# Reading a minibinder interface on a DUF4275 protein

The starting design was a helical, 75-residue minibinder that lay with its first helix across the target, a DUF4275 domain-containing protein from Weeksellaceae.

Target sequence: MLINSENGVIDLETFTTRLYKGMKFDQLKQTDFYKKMYHNMWDVKTGYFWYYFKSIEIAGYQVSFSLCFFGDHLDIIHMSTWEKTDAKDWNDWTEEKEMRVFHRNNTFLTRILEMPPTQKKKIPYPSCTFKFPWGNIWSVYDPRSASSLMGINFNEEEKNK

Starting binder: SRKITVGDFTMEELKSQLRHLVVLYEKIAGTQPETLRELIEKFKSDPKFAAAFKKMIRENLGPFAEAFIDWLKSQ

The predicted pose of the binder on its target:
């Protein structure tokens, strides 16, 4: 199982790596996932650092991770599925292609979580949400940035442990 | 070292950084854009907004700032 439904920990089994909110960057650097799949970094200059990874295969999908650290702790986990027919650049981008990414992301989450979305919305933007006691997993098409992505939110109870 | 351009990013890297531009837009405009096209049109049609937006891009996107400013100008 890629995502533990009881706590939101991501298990990258092929790399013997677990991703979780608050993970130290030094821990990430020691993993085979980082050593083999790290591609690029963006220093936002505000204490936030984005790390981008080459796609890996999960449940028959190619999935790219974008990990944001605040200082030395993992704060944000973003994901998206990828296919060869997706837009290569902005000249190749269309809303139809981006909506196919959004729908593929929804199918991916439904498959790996083995449940339908708890909530589906079209307004203000198309989104699906899978709710859990610890937080939620979401998928969105965001027209403000012309992008589709998935992410994980954690409720504040994680501060207590 | 050569000049960084938007073509140097993967699509996922570019999209990640564009989501940050939406945050910067809101800080200046006081409201969110409805679409990326609206953001681009505001940049191209409002010189006062454009000057403030470029300043914030340079302060927040580091080595990628000029690539995004050039990209916005080309749209």
């Amino acid at each position: 199982m890629l995502i533990n439904s009881e706590n939101g920990v991501i298990d990258l089994e092929t790399f013997t790596t677990r991703l979780y909110k608050g993970m130290k960057f030094d821990q990430l650097k020691q993993t085979d996932f980082y050593k083999k799949m790290y591609h690029n970094m963006w220093d936002v200059k505000t204490g936030y650092f984005w790390y981008y990874f080459k796609s890996i295969e999960i449940a028959g999908y190619q999935v790219s991770f974008s990990l944001c650290f605040f200082g030395d702790h993992l704060d944000i986990i973003h994901m998206s599925t990828w296919e060869k027919t997706d837009a290569k650049d902005w000249n190749d981008w269309t809303e139809e292609k981006e909506m196919r990414v959004f729908h593929r992301n929804n199918t991916f989450l439904t498959r790996i979580l083995e449940m339908p979305p708890t909530q589906k919305k079209k307004i203000p933007y198309p989104s699906c949400t899978f709710k859990f006691p610890w937080g939620n997993i979401w998928s969105v098409y965001d027209p403000r940035s012309a992008s589709s992505l998935m992410g994980i939110n954690f409720n504040e109870e994680e501060k207590n442990k | 070292s050569r000049k960084i351009t938007v073509g140097d990013f993967t699509m996922e890297e570019l999209k990640s950084q564009l989501r940050h531009l939406v945050v910067l837009y809101e800080k200046i405009a006081g409201t969110q854009p409805e679409t990326l096209r609206e953001l681009i049109e505001k940049f191209k049609s409002d010189p006062k907004f454009a000057a403030a937006f470029k300043k914030m891009i340079r302060e927040n996107l580091g080595p990628f700032a000029e690539a995004f400013i050039d990209w916005l100008k080309s749209q």

Helix 1 made polar contacts with the target's strands and its Glu98. Binder Gln17, His20, Leu61 and Phe64 gathered around target Trp42, while binder Leu18, Leu36 and Trp71 met target Trp90. All structures and outcomes here came from computation, and none from an assay.

Each trial mutated the reference, meaning the best binder so far, initially the starting design.

## Trial 1: Leu14Phe, Lys15Leu, Leu18Phe

In helix 1, Leu14 grazed target Trp90, Leu18 rested against it, and Lys15 formed a salt bridge with target Glu98 while touching Ser147. Together, the mutations were predicted to reduce affinity greatly. The variant could not be placed confidently on the target. Removing the charge pair may have contributed, but no mutation was isolated.

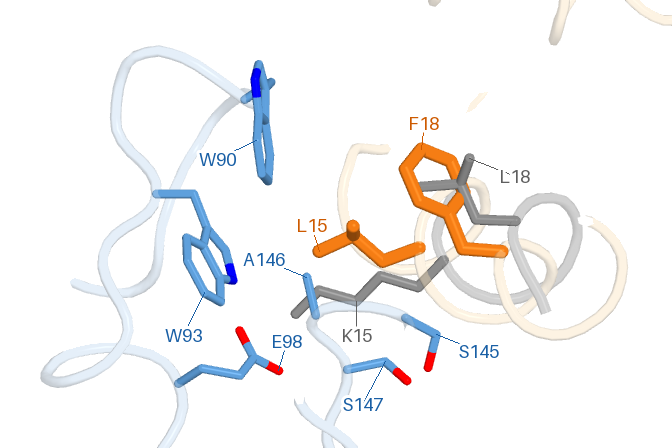
Lys15Leu and Leu18Phe near target Trp90, Glu98 and Ser147, with old side chains gray, new ones orange and target residues blue. Each close-up shows one of several predicted models, with close polar atoms joined by dashes; the text goes by what most predictions agree on, which may be fewer bonds.

## Trial 2: Arg19Leu, Leu36Tyr, Glu59Asp

Arg19 in helix 1 hydrogen-bonded to target Ser147, Leu36 in helix 2 lay against target Trp90 and Ala146, and Glu59 in helix 3 brushed target Lys45. Against the reference, the variant lost on predicted affinity. Leu19 lacked the hydrogen bond, Tyr36 traded target Trp90 for Trp93, and Asp59 found no lasting partner. These losses apparently outweighed contacts gained elsewhere.

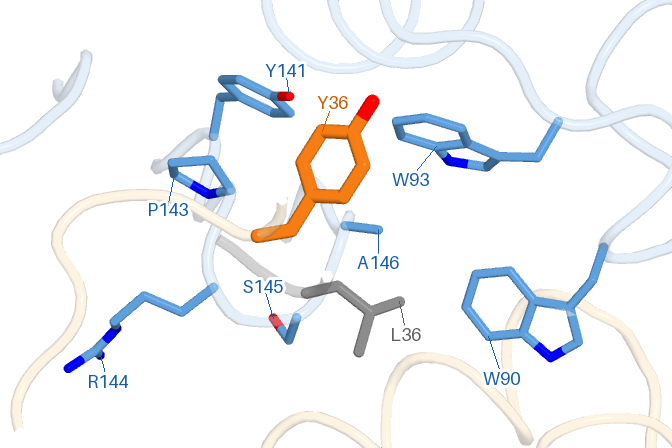
Leu36Tyr among target Trp90, Trp93, Pro143 and Arg144.

## Trial 3: Thr35Trp

Thr35, in the loop before helix 2, only skimmed target Pro143 and Arg144. With tryptophan there, the complex was expected to be far less stable. No reliable arrangement emerged. Perhaps the large indole could not fit where binder and target backbones approached each other.

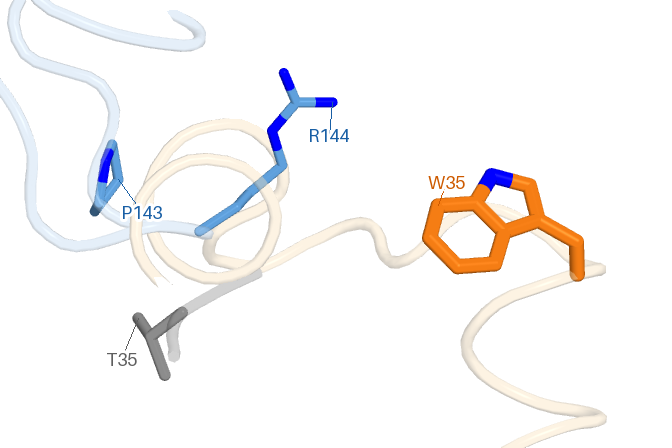
Thr35Trp laid onto the reference pose, beside target Pro143 and Arg144.

## Trial 4: His20Asp, Asn60Val

His20 in helix 1 sat against target Trp42 and Val44, which Asn60 in helix 3 touched lightly. The pair was computed to be an affinity-reducing change. Both new residues met target Trp42, Val60 adding a backbone hydrogen bond, and Asp20 bonded to target Trp50 but left Val44. A carboxylate may have been costly on this largely nonpolar patch.

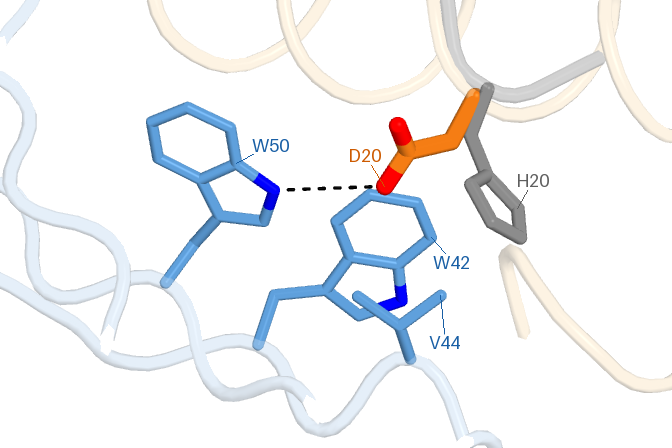
His20Asp with target Trp42, Val44 and Trp50.

## Trial 5: Val22Ala

Val22 in helix 1 nestled against the target loop at Arg144 and Ser145. The alanine variant lost heavily to the reference on modelled affinity. Ala22 scarcely reached target Arg144, and binder Arg19 exchanged its bond to target Ser147 for a salt bridge with Asp142, close to the like-charged Arg144. Valine's branched side chain probably helped seat this loop.

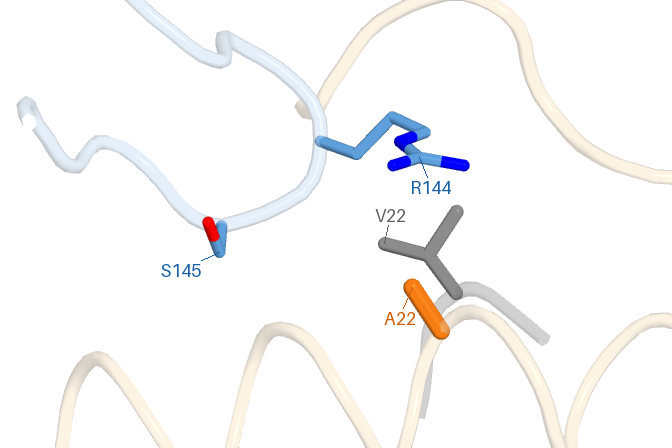
Val22Ala beside target Arg144 and Ser145.

## Trial 6: Leu14Phe, Pro33Ala

Leu14 lay at the edge of target Trp90, and the binder's loop residue Pro33 at the edge of target Arg144. With both mutations, the predicted complex was less stable. Phe14 met the tryptophan more fully and Ala33 stayed peripheral, but binder Gln32 lost its hydrogen bond to target Arg144. Replacing the rigid proline may have loosened the loop.

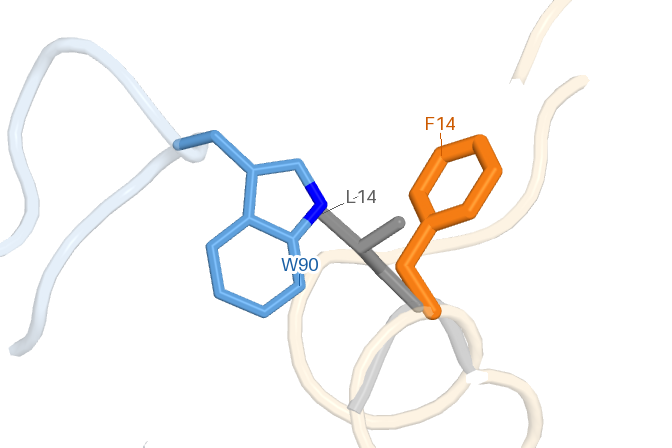
Leu14Phe next to target Trp90.

## Trial 7: Glu34Lys

Glu34, in the same binder loop, made glancing contact with target Pro143 and Arg144. The charge reversal was predicted to be roughly affinity-neutral, and the reference stood. Lys34 brushed those residues and target Tyr125, suggesting that it engaged too little for its charge to matter much.

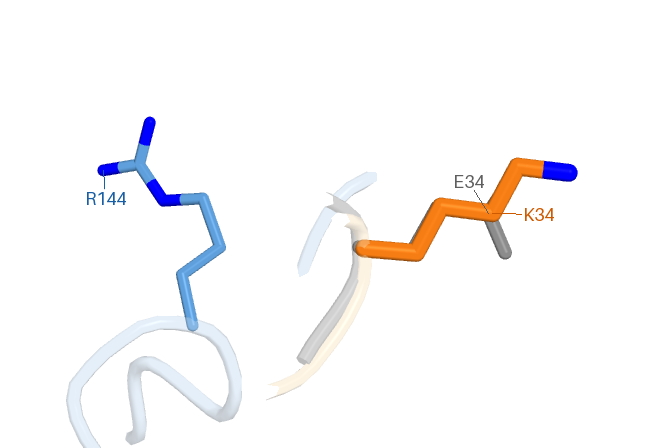
Glu34Lys near target Arg144.

## Trial 8: Glu13Met, Arg19Glu, Gln32Arg

All three original residues hydrogen-bonded to the target: Glu13 in helix 1 to His39 and Asn40, Arg19 to Ser147, and the loop's Gln32 to Arg144. The variant fell far behind the reference on computed affinity. Its placement was too uncertain to read contacts. Changing the charge at three polar attachment points plausibly spoiled the match between the surfaces.

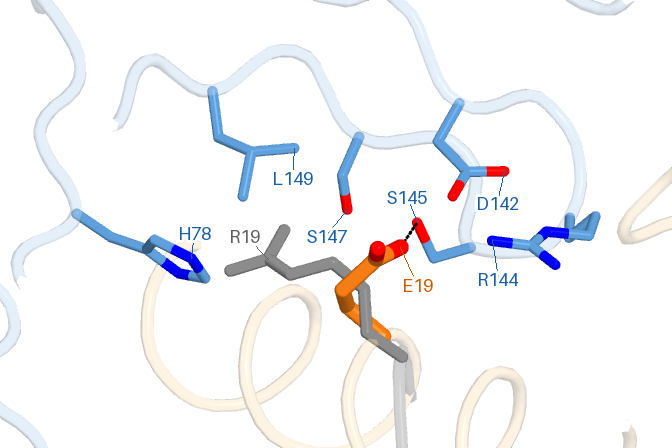
Arg19Glu among target Asp142, Arg144, Ser147 and Leu149.

## Trial 9: Glu13Gln, Ser16Tyr, Arg19Tyr

Along helix 1, Glu13 touched target Tyr52, Ser16 hydrogen-bonded to it, and Arg19 lay across target Ser145 and Leu149. Once mutated, the binder was expected to form a much less stable complex. No dependable pose resulted. Two added rings may have crowded this face of the helix, particularly where only serine had stood.

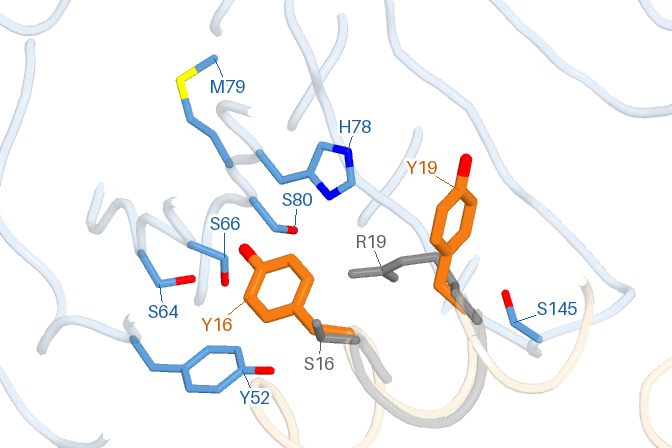
Ser16Tyr and Arg19Tyr near target Tyr52, His78 and Ser145.

## Trial 10: Leu14Val, Glu34Asp

Leu14 had only marginal contact with target Trp90, as did Glu34 with target Pro143 and Arg144. The change probably reduced predicted affinity. Val14 settled against the tryptophan and Asp34 remained peripheral, while binder Arg19 lost its bond to target Ser147 and binder Val22 left target Ser145. Any cost may therefore have been indirect.

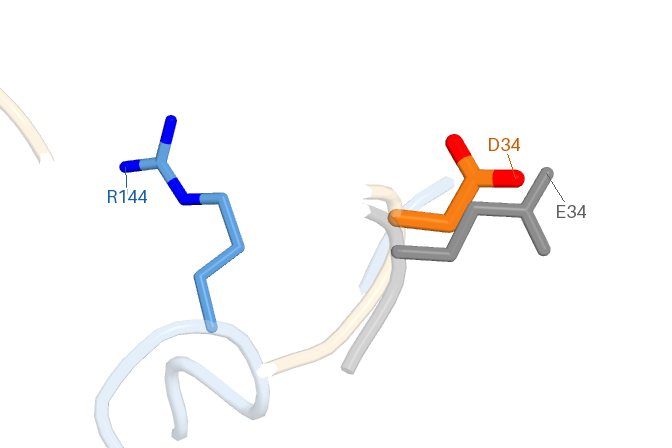
Glu34Asp beside target Arg144.

## Trial 11: Leu14Phe

Leu14, just within reach of target Trp90, was now mutated alone. The variant won on predicted affinity and became the reference. Phe14 lay against Trp90, displacing binder Leu18 from that contact, and binder Gln75 gained a hydrogen bond to the same tryptophan. A broad ring probably covered the indole better. By comparison, Pro33Ala appeared to be the liability in trial 6.

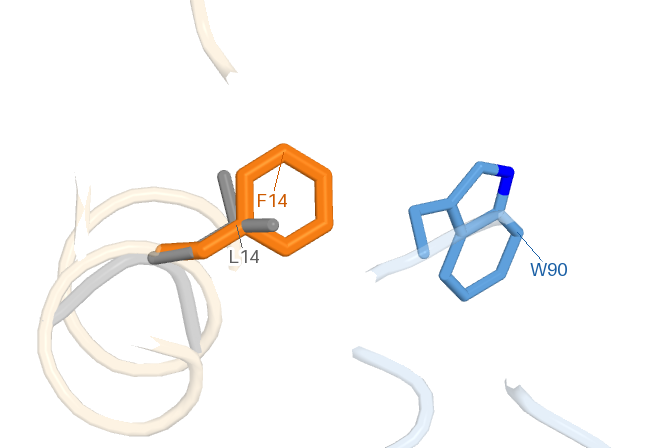
Leu14Phe with target Trp90.

## Trial 12: Glu13Trp, Leu36Met

Glu13 bonded to target His39 and Asn40, while Leu36 touched target Trp90 and Ala146 and paired its backbone with Pro143 and Arg144. With these mutations, the modelled complex was less stable. Met36 preserved leucine's contacts, whereas Trp13 kept only target Tyr52. The missing hydrogen bonds seemed the likelier cause, although neither mutation was tested alone.

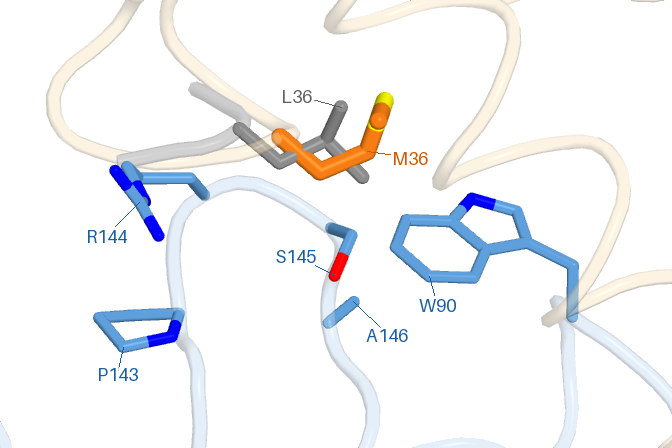
Leu36Met among target Trp90, Pro143, Arg144 and Ala146.

## Trial 13: Glu13Phe, Gln17Asn

Glu13 held target His39 and Asn40, and Gln17, a helical turn away, leaned on target Trp42. The combination was computed to be strongly affinity-reducing. Phe13 touched target Tyr52 without the hydrogen bonds, and the shorter Asn17 hardly reached Trp42. Neighboring holds on the target's strands seem to have loosened together.

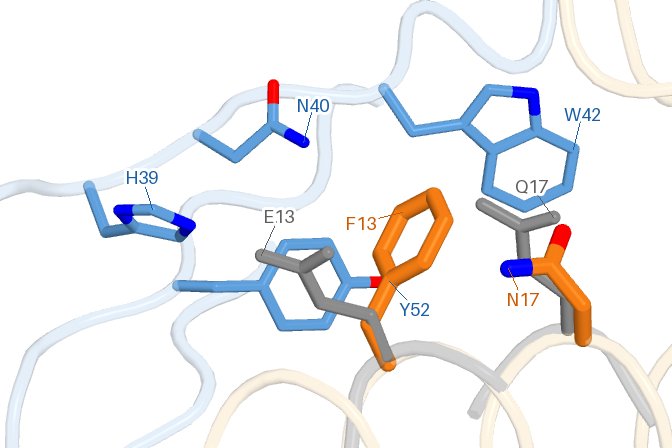
Glu13Phe and Gln17Asn with target His39, Asn40, Trp42 and Tyr52.

## Trial 14: Glu12Asp, Gln32Ser, Asn60Arg

Glu12 in helix 1 grazed target Ser64 and Ser80, Gln32 bonded to target Arg144, and Asn60 skimmed the target from Trp42 to Thr46. The variant beat the reference on predicted affinity, and all three mutations were carried forward.

Asp12 hydrogen-bonded to target Ser64, Ser32 kept the Arg144 bond, and Arg60 touched target Thr46 and made a backbone hydrogen bond with Trp42. Binder Glu26 also gained a salt bridge to target Arg144, though binder Glu13 released target Asn40. The added polar contacts may have shared the credit.

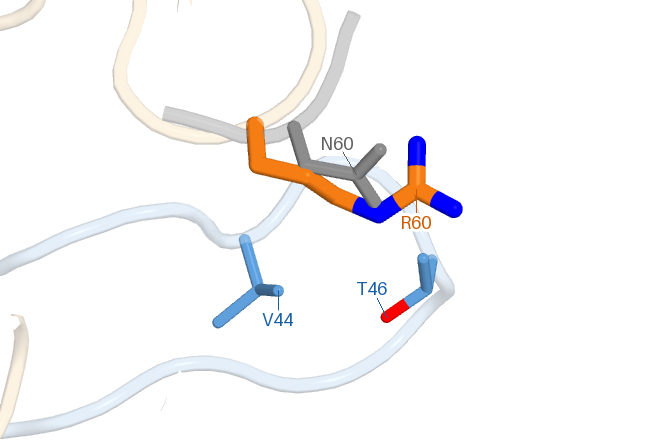
Asn60Arg beside target Val44 and Thr46.

## Trial 15: Leu36Phe, Arg60Glu

Leu36 sat against target Trp90 and Ala146, and Arg60 engaged target Trp42 and Thr46. With both replaced, the complex was expected to be far less stable. Phe36 kept backbone bonding to the target loop but left Trp90, Glu60 only brushed Trp42, and binder Arg19 lost its bond to target Ser147. Thinner contact at both tryptophans was a plausible cause.

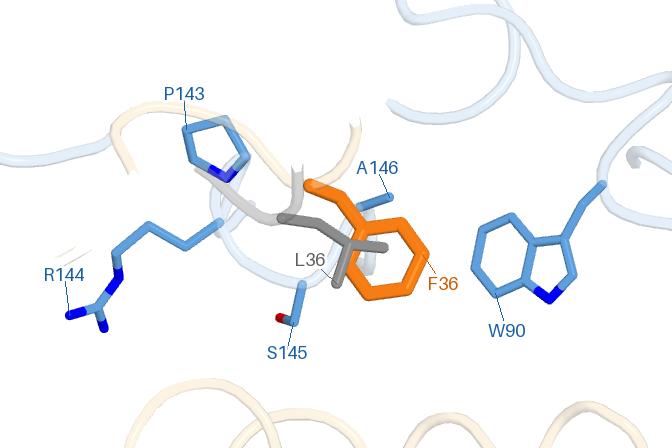
Leu36Phe near target Trp90 and residues Pro143 to Ala146.

## Trial 16: Gln17Met, Glu59Ala

Gln17 rested on target Trp42, while Glu59 lightly touched target Val44 and Lys45. The pair was predicted to enhance affinity and gave the new reference. Met17 and Ala59 kept the same partners, and binder Glu13 regained its bond to target Asn40. Methionine's flexible, nonpolar chain may have suited the indole better than an amide did, though Ala59 could also have helped by favoring a helix.

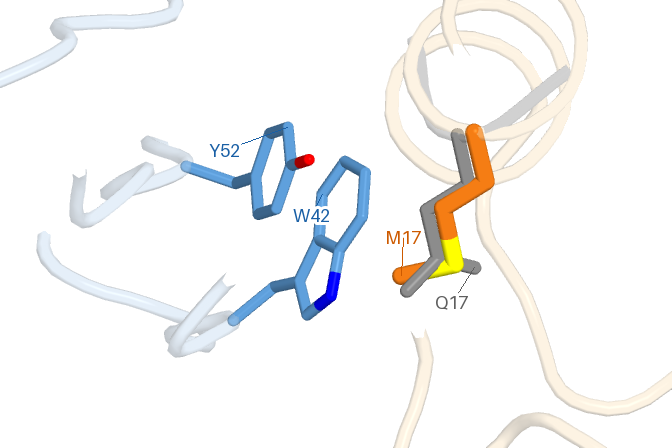
Gln17Met with target Trp42 and Tyr52.

## Trial 17: Leu61Ile

Leu61 in helix 3 belonged to the cluster around target Trp42. The isoleucine variant lost on computed affinity and was not kept. Ile61 still touched the tryptophan, but binder Phe64 no longer did. Branching closer to the backbone probably disturbed the shared packing.

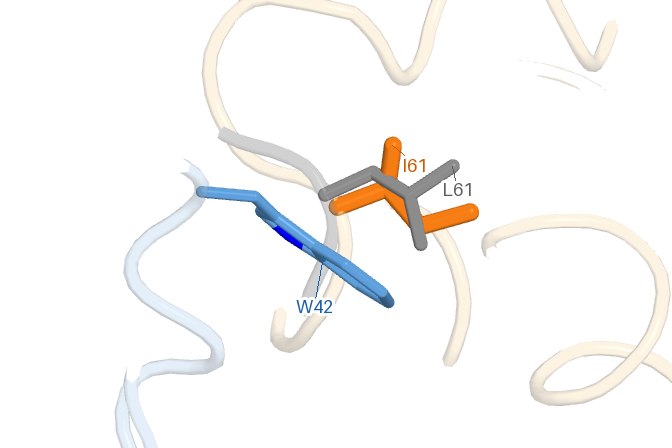
Leu61Ile beside target Trp42.

## The resulting design and what the target favors

The best design came from trial 16 and ranked far above the start in predicted binding. It carried Glu12Asp, Leu14Phe, Gln17Met, Gln32Ser, Glu59Ala and Asn60Arg.

Final binder: SRKITVGDFTMDEFKSMLRHLVVLYEKIAGTSPETLRELIEKFKSDPKFAAAFKKMIRARLGPFAEAFIDWLKSQ

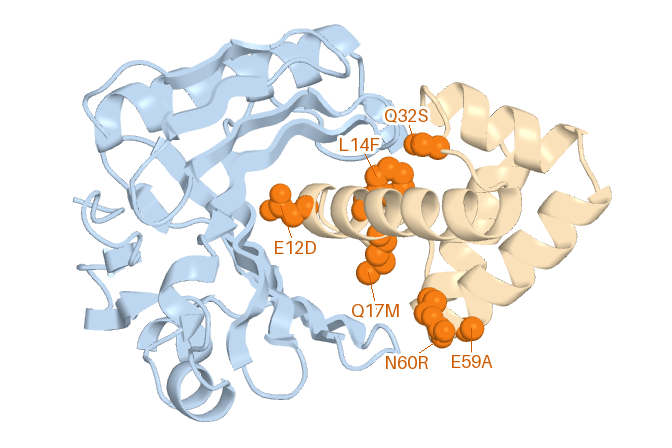
The final complex, with the target pale blue, the binder pale orange and side chains that differ from the start as orange spheres.

The predictions favored close, mostly nonpolar cover for two target tryptophans. Trp90 was best served by an aromatic ring at binder position 14, alongside Leu36 and Trp71. Target Trp42 was best served by binder Met17, His20, Leu61 and Phe64, with arginine at position 60. The target loop around Arg144 favored valine over alanine at binder position 22 and paired with the backbone of binder Leu36.

Around these patches, the favored binder offered polar partners: Asp12 for target Ser64, Glu13 for target His39 and Asn40, Lys15 for target Glu98, a small Ser16 for target Tyr52, and Arg19 for target Ser147.

Single mutations in the binder argued most directly against shrinking Val22, placing tryptophan at position 35 or shifting the branch of Leu61. With less certainty, because the mutations came in groups, the predictions also disfavored replacing Glu13, Arg19 or Pro33, putting rings at positions 16 or 36, and putting acids at positions 20 or 60.